Q: The target is a phosphoesterase: MAEFFFTADQHFAHESIITYCDRPFANAQEMDEMLILKHNEVVGQYDRVVHAGDFTFNDKEYAARIIKRLNGIHTFLRGNHDRWLHRNHPTQWSKTFDKQHLVVCHYAMRVWNRSHFNSWQLYGHSHGRLPPEGKQWDVGVDNNNYYPVSFEQVKKIMAGRPDNFNYVYRPDFKNWVLGEK

The starting minibinder is: MTPREIIRETRAVVARMRARGADAPDRPGPLDNFEEALEIARRTRNPALREQTLAELEHFVEMVLAVEASR

A model of the two together, with the target as the first chain:
């Protein structure tokens, strides 16, 4: 059965990201090959991959060549550095999996659609440097051992994460309803 | 409940909660999310979003009514 995977911030062909993020690769060529290898170890041909941005600084033709080497059916969100995508390209993606709503954006958001009902938010951009709040997770390669994250892994991660700060069904729900402190 | 009833009851519940001071009147609060959801349920052309939103509102109404009945 086809699965969903989430990833971000590969920065294919970006030599400087190796030093900036202390990535364990000698150069961009080695990095790119290892990112492709790790992706294809877990993502099958018919799986779906949602990218939360910063795929490559390069042009559309380069991006297409890399995509051909990556298993799966890809959906891209525009990050900071994805000039290969139109400036009006989507920046958010959402889906409900068995009554669990999930929002993907390049940035960690303070609130997101249905966050008051404990919906989940996956983000990138931060390269593992921004701790998640509530039901959030950084799906960038720097935070995930350079692997895409499966939806099954996301479920396990979120089960261990605290409720969203704005979750309405908190223990003090009765006090809120009645206007009591 | 029907969609019309869900909308009516949600409006009534939010109004009662505002009158009791559940949210501070001078800043955004959780009741604003339910008012936004009411607008989505009324205006959206997406059937799946409308159905999901109505289900969330209905559950909220049921939870609030249960609390009000218990006082």
């Amino acid at each position: 059965m086809a699965e969903f995977f989430f990833t971000a911030d590969q920065h294919f062909a970006h030599e400087s990201i190796i030093t900036y993020c202390d990535r364990p690769f000698a150069n961009a060529q080695e990095m790119d090959e290892m990112l492709i290898l790790k992706h294809n170890e877990v993502v099958g041909q018919y799986d779906r991959v949602v990218h939360a941005g910063d795929f490559t600084f390069n042009d559309k033709e380069y991006a297409a060549r890399i995509i051909k080497r990556l298993n799966g059916i890809h959906t891209f969100l525009r990050g900071n550095h994805d000039r290969w995508l139109h400036r009006n390209h989507p920046t958010q993606w959402s889906k409900t999996f068995d009554k669990q709503h999930l929002v993907v954006c390049h940035y960690a958001m303070r609130v997101w659609n249905r966050s008051h009902f404990n919906s989940w938010q996956l983000y990138g951009h931060s390269h593992g440097r921004l701790p998640p709040e509530g039901k959030q997770w950084d799906v960038g390669v720097d935070n995930n051992n350079y692997y895409p994250v499966s939806f099954e892994q996301v479920k396990k991660i979120m089960a261990g994460r605290p409720d969203n700060f704005n979750y309405v069904y908190r223990p003090d729900f009765k006090n809120w309803v009645l206007g009591e402190k | 409940m029907t969609p019309r009833e869900i909308i009516r009851e949600t409006r009534a519940v939010v109004a009662r909660m505002r009158a009791r001071g559940a949210d501070a009147p001078d800043r955004p609060g959780p009741l604003d999310n339910f008012e936004e959801a009411l607008e989505i349920a009324r205006r959206t052309r997406n059937p799946a979003l409308r159905e999901q939103t109505l289900a969330e509102l209905e559950h909220f109404v049921e939870m609030v009514l249960a609390v009000e009945a218990s006082r």

A: Every structure and binding outcome here comes from prediction, not measurement.

Q: Is Leu49Gln in the binder harmful or helpful to the complex?

A: Helpful, by prediction. In the binder's third helix, leucine and glutamine alike only graze the target's Arg114, so the contacts don't explain the gain. This mutant becomes the template, the best design so far.

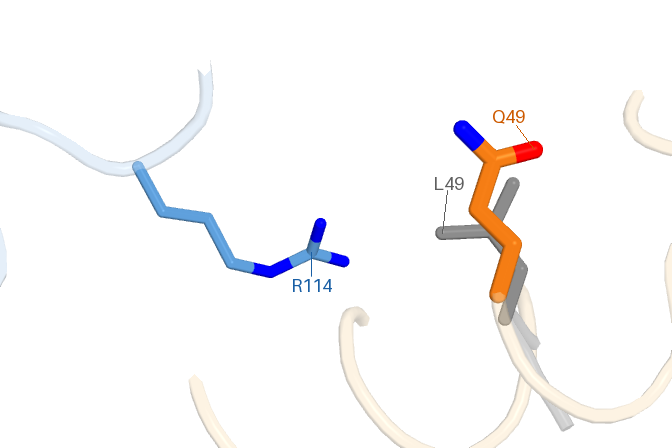
Leu49Gln beside the target's Arg114, with the old side chain gray, the new one orange and target residues blue. Throughout, dashed lines are the polar contacts of just the one model drawn; some don't hold up in repeat predictions, and the text doesn't count them.

Q: Would Phe34Val disrupt binding?

A: No, predicted binding improves greatly. Phenylalanine in the second helix packs against the target's Phe117 and Val168; valine keeps only Val168. Elsewhere, hydrogen bonds to the target's Thr96 and Arg114 disappear, while binder Glu36 gains one to its His116. The smaller side chain may let the helix settle better. Val34 joins the template.

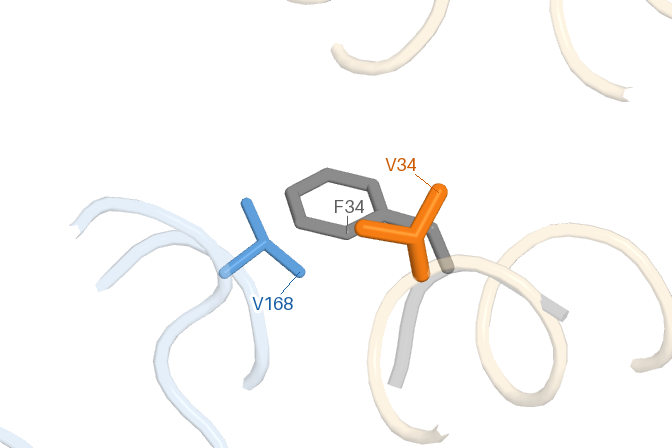
Phe34Val with the target's Val168.

Q: Is the Gln52Met mutant a better binder than the template?

A: No, it is predicted to be far poorer. Both side chains lie against the target's Arg114 from the third helix. Losing the polar amide may matter, but the contacts show no cause. Gln52 stays.

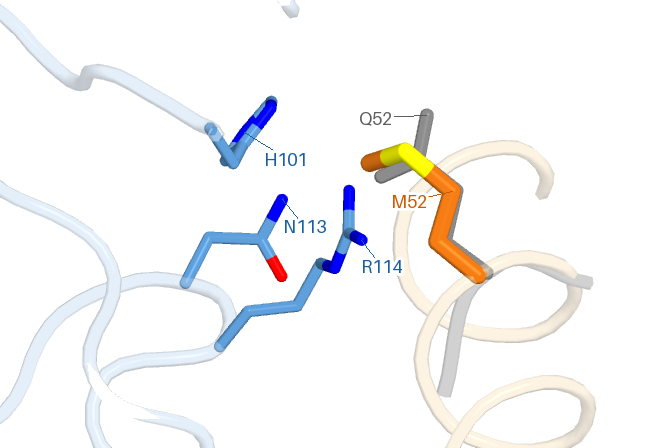
Gln52Met near the target's His101, Asn113 and Arg114.

Q: Does Asn33His strengthen or weaken the complex?

A: It weakens the modelled complex greatly. Asparagine in the second helix touches the target's Asn166. Histidine adds Val111 and His116 and forms hydrogen bonds, but binder Pro30, Val34 and Glu36 lose contacts. The ring seems to gain its partners at its neighbours' expense, and Asn33 stays.

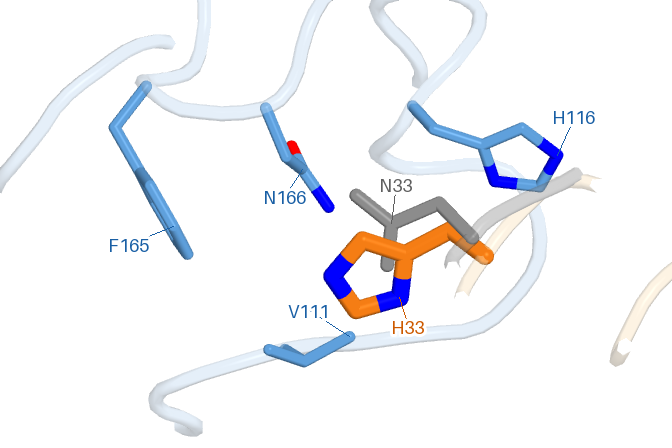
Asn33His among the target's Val111, His116, Phe165 and Asn166.

Q: Is Ala37Glu together with Glu56Ser a gain, a loss or neutral?

A: A predicted gain. In the second helix, Ala37 rests on the target's His116 and Phe117, whereas glutamate packs against Val111 and His116 and hydrogen-bonds to His116 and Asn166. In the third, Ser56 trades glutamate's salt bridge with the target's Arg114 and contact with Phe117 for a hydrogen bond to His116.

The binder shifts: its Asn33 hydrogen-bonds to the target's Phe165 backbone, and its Glu36 forms a salt bridge with the target's Arg110. This polar network may explain the gain, though neither substitution can be credited alone. Both enter the template.

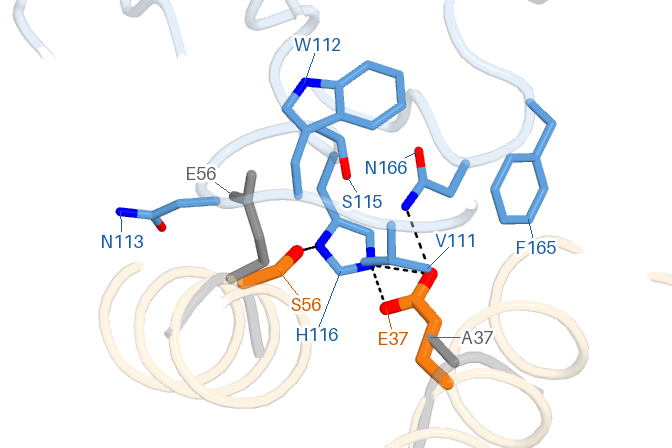
Ala37Glu and Glu56Ser around the target's Val111, His116 and Asn166.

Q: Is Met63Arg helpful or harmful?

A: Very harmful, the prediction says. Methionine in the third helix packs against the target's Phe117 and Phe173; arginine swaps Phe117 for Tyr169. The binder moves, losing its Asn33 and Glu36 links to the target's Phe165 and Arg110. This aromatic patch probably prefers an uncharged, nonpolar partner, so Met63 remains.

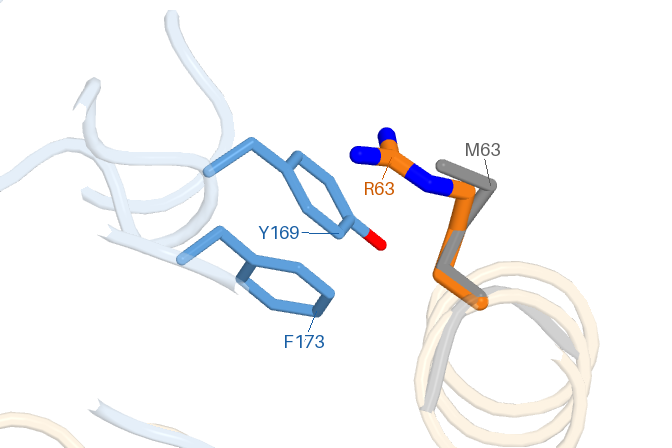
Met63Arg with the target's Tyr169 and Phe173.

Q: Would Glu37Thr disrupt binding?

A: Yes, computed binding weakens. Threonine still touches the target's Val111 and His116 but loses the hydrogen bonds to His116 and Asn166, presumably lacking glutamate's reach and carboxylate. New packing elsewhere doesn't compensate, and Glu37 is kept.

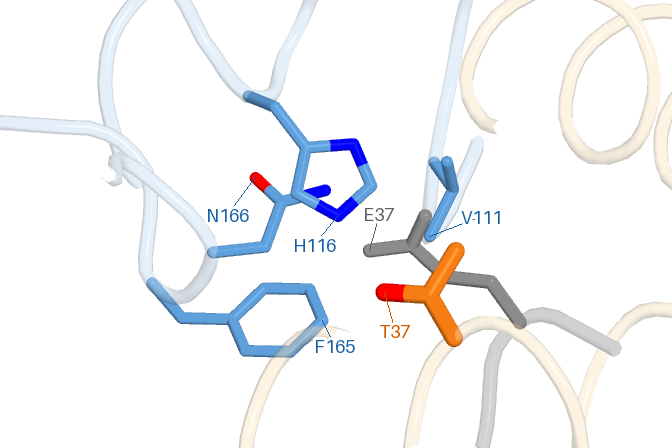
Glu37Thr among the target's Val111, His116, Phe165 and Asn166.

Q: Does Val67Glu make a better binder than the template?

A: No, a much poorer one is expected. Valine, late in the third helix, nestles among the target's Phe173, Lys174, Val177 and Leu178. Glutamate loses Leu178, and the binder shifts off Phe165 and Arg110. A charge is probably costly in this largely hydrophobic site, even beside a lysine. Val67 stays.

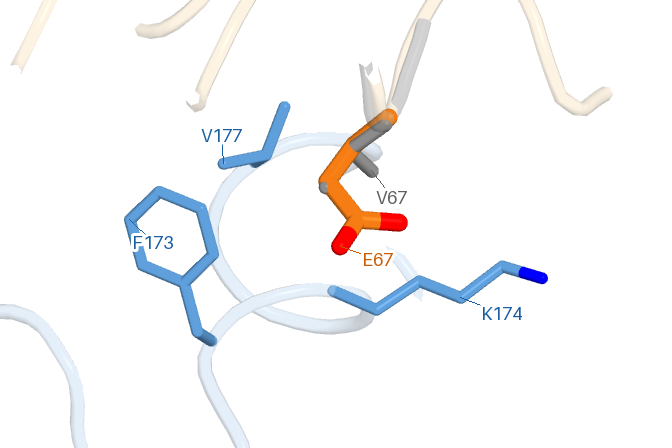
Val67Glu against the target's Phe173, Lys174 and Val177.

Q: Does Ser70Phe strengthen or weaken the complex?

A: It weakens it sharply in the prediction. Serine, at the end of the third helix, has no consistent contact with the target. With phenylalanine the binder cannot be placed reliably, so the cause is unclear. Ser70 remains.

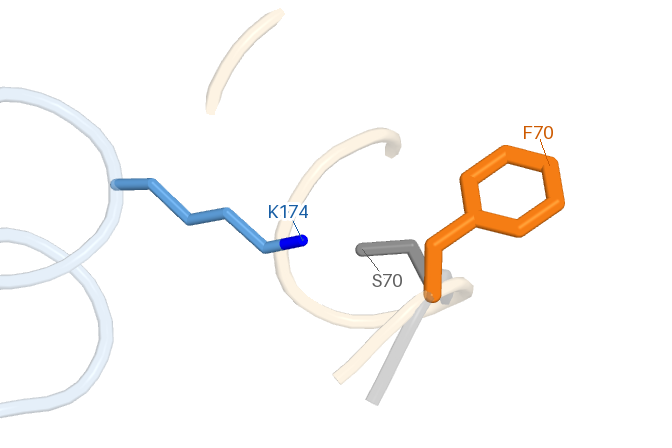
Ser70Phe near the target's Lys174, with the mutant overlaid on the template's pose.

Q: Is Ser56Ile a gain, a loss or neutral?

A: A large predicted loss. Isoleucine gives up the hydrogen bond to the target's His116 and leans on Arg114 and Phe117, as the original glutamate did. The binder shifts and again loses Phe165 and Arg110. A small polar side chain seems to fit best, so Ser56 stays.

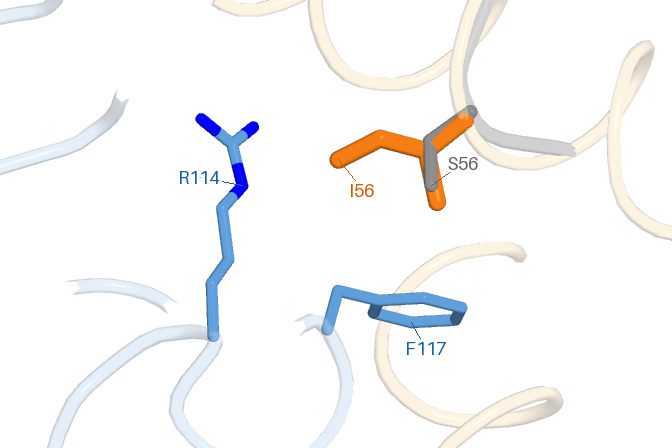
Ser56Ile with the target's Arg114 and Phe117.

Q: Does Glu68Asn harm or help the complex?

A: It does great harm in the model. Both residues, late in the third helix, only brush the target's Val177 and Leu178, yet the binder moves and its links to Phe165 and Arg110 break. Local contacts don't account for this, though asparagine is generally a poorer helix former. Glu68 is retained.

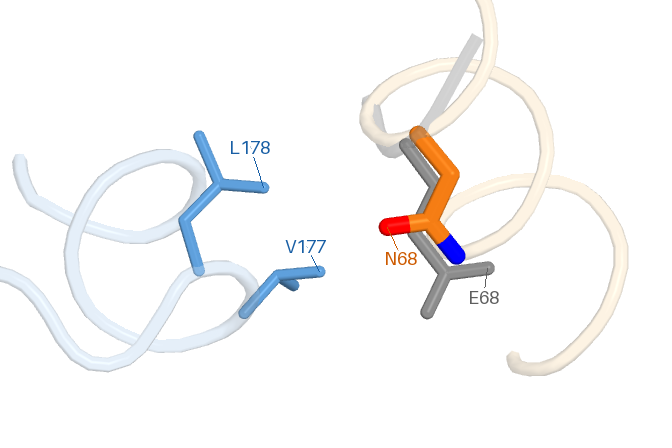
Glu68Asn near the target's Val177 and Leu178.

Q: Would Met63His disrupt binding?

A: Yes, predicted binding suffers severely. Like arginine, histidine touches the target's Tyr169 and Phe173 but loses Phe117, and the shifted binder lets go of Phe165 and Arg110. Both replacements are more polar than methionine, suggesting that its flexible, nonpolar chain suits these rings. Met63 stays.

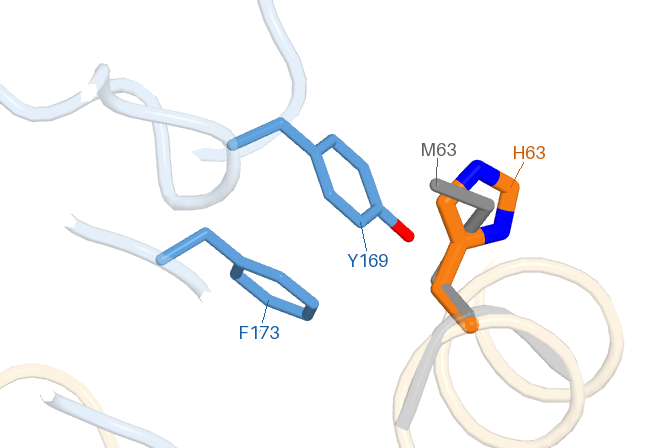
Met63His with the target's Tyr169 and Phe173.

Q: Is the mutant with Ala22Lys and Glu51Gln a better binder than the template?

A: No, it is predicted to be poorer. Ala22, in the loop after the first helix, packs against the target's Trp176. Lysine instead hydrogen-bonds to the backbone of Trp176 and Gly179 and touches Lys181. Third-helix position 51 keeps its hydrogen bond to the target's Gln92.

Meanwhile, binder Asp23 loses its hydrogen bond to the target's Trp176, and binder Arg20 its contact with Leu178. A disturbed loop may be responsible, but the two effects can't be separated. Neither substitution is kept.

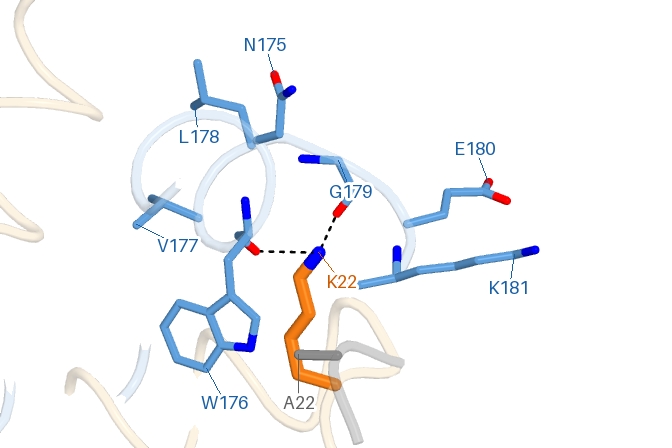
Ala22Lys near the target's Trp176, Gly179 and Lys181.

Q: Does Val34Leu strengthen or weaken the complex?

A: It weakens the computed complex greatly. Valine now only skims the target's His116, while leucine reaches Phe117, as phenylalanine did. The binder shifts away from Phe165 and Arg110. Both larger residues fare far worse than valine, suggesting that bulk here props the helix out of position. Val34 stays.

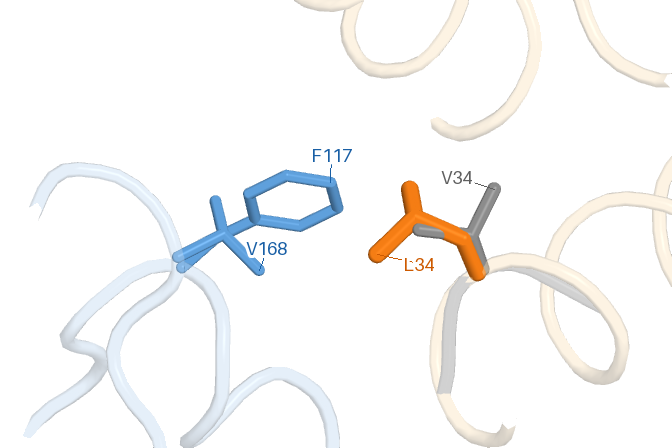
Val34Leu near the target's Phe117 and Val168.

Q: Is Gln49Thr a gain, a loss or neutral?

A: A large loss, by prediction. In the current template, Gln49 packs against the target's Met109 and hydrogen-bonds to the backbone of Arg110 and Val111. Threonine makes no lasting contact, probably being too short to reach. Gln49 is kept.

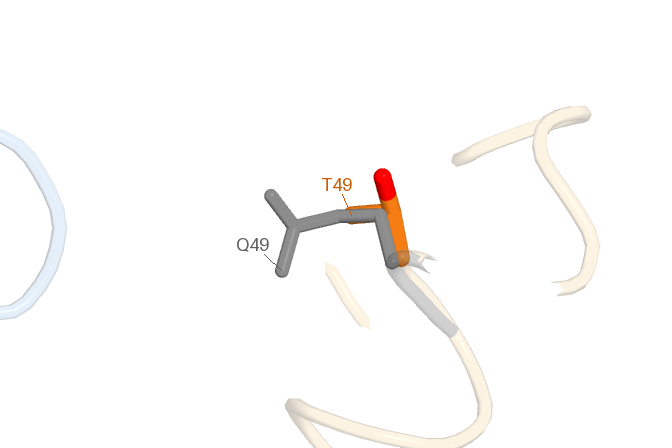
Gln49Thr, with no target residue close enough to be drawn.

Q: Which design is best overall?

A: The template carrying Phe34Val, Ala37Glu, Leu49Gln and Glu56Ser, which has a confidently modelled interface and is predicted to bind far better than the starting design.

Its sequence is: MTPREIIRETRAVVARMRARGADAPDRPGPLDNVEEELEIARRTRNPAQREQTLASLEHFVEMVLAVEASR

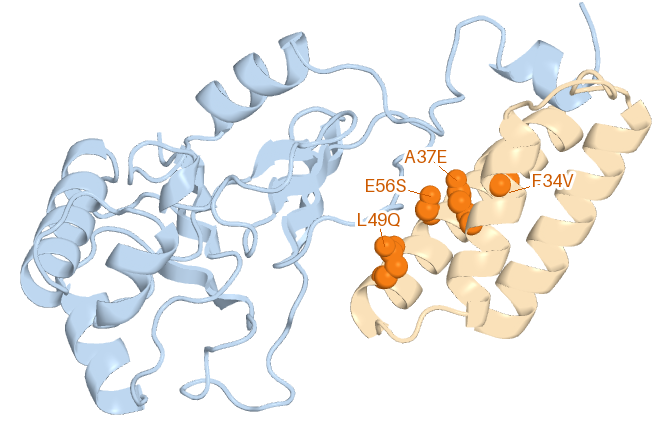
The final complex, with the target pale blue, the binder pale orange and the side chains that differ from the start as orange spheres.

Q: What does this target want from a binder?

A: The predictions favor hydrophobic packing against the target's helix from Phe173 to Leu178. Binder Met17, Ala22, Pro30, Leu31 and Phe60 surround the target's Trp176, while binder Met63, Val64 and Val67 cover Phe173, Val177 and Leu178. Of these, only positions 63 and 67 are varied alone, and both favor their nonpolar residues.

Against the target's loops, the predictions favor polar side chains of the right length. Binder Gln49 reaches the backbone of the target's Arg110 and Val111, and binder Gln52 its Gln92 and Asn113. The binder's long Glu37 and short Ser56 both hydrogen-bond to the target's His116. Binder Asn33 and Glu36 hold the target's Phe165 and Arg110, links that vanish in many poorer mutants.

The predictions disfavor extra bulk at binder positions 33, 34 and 70, charged or polar replacements at 63 and 67, nonpolar ones at 52 and 56, and shortening at 37 and 49. Even Glu68, at the fringe, proves sensitive, and new contacts at one position can cost the fit elsewhere.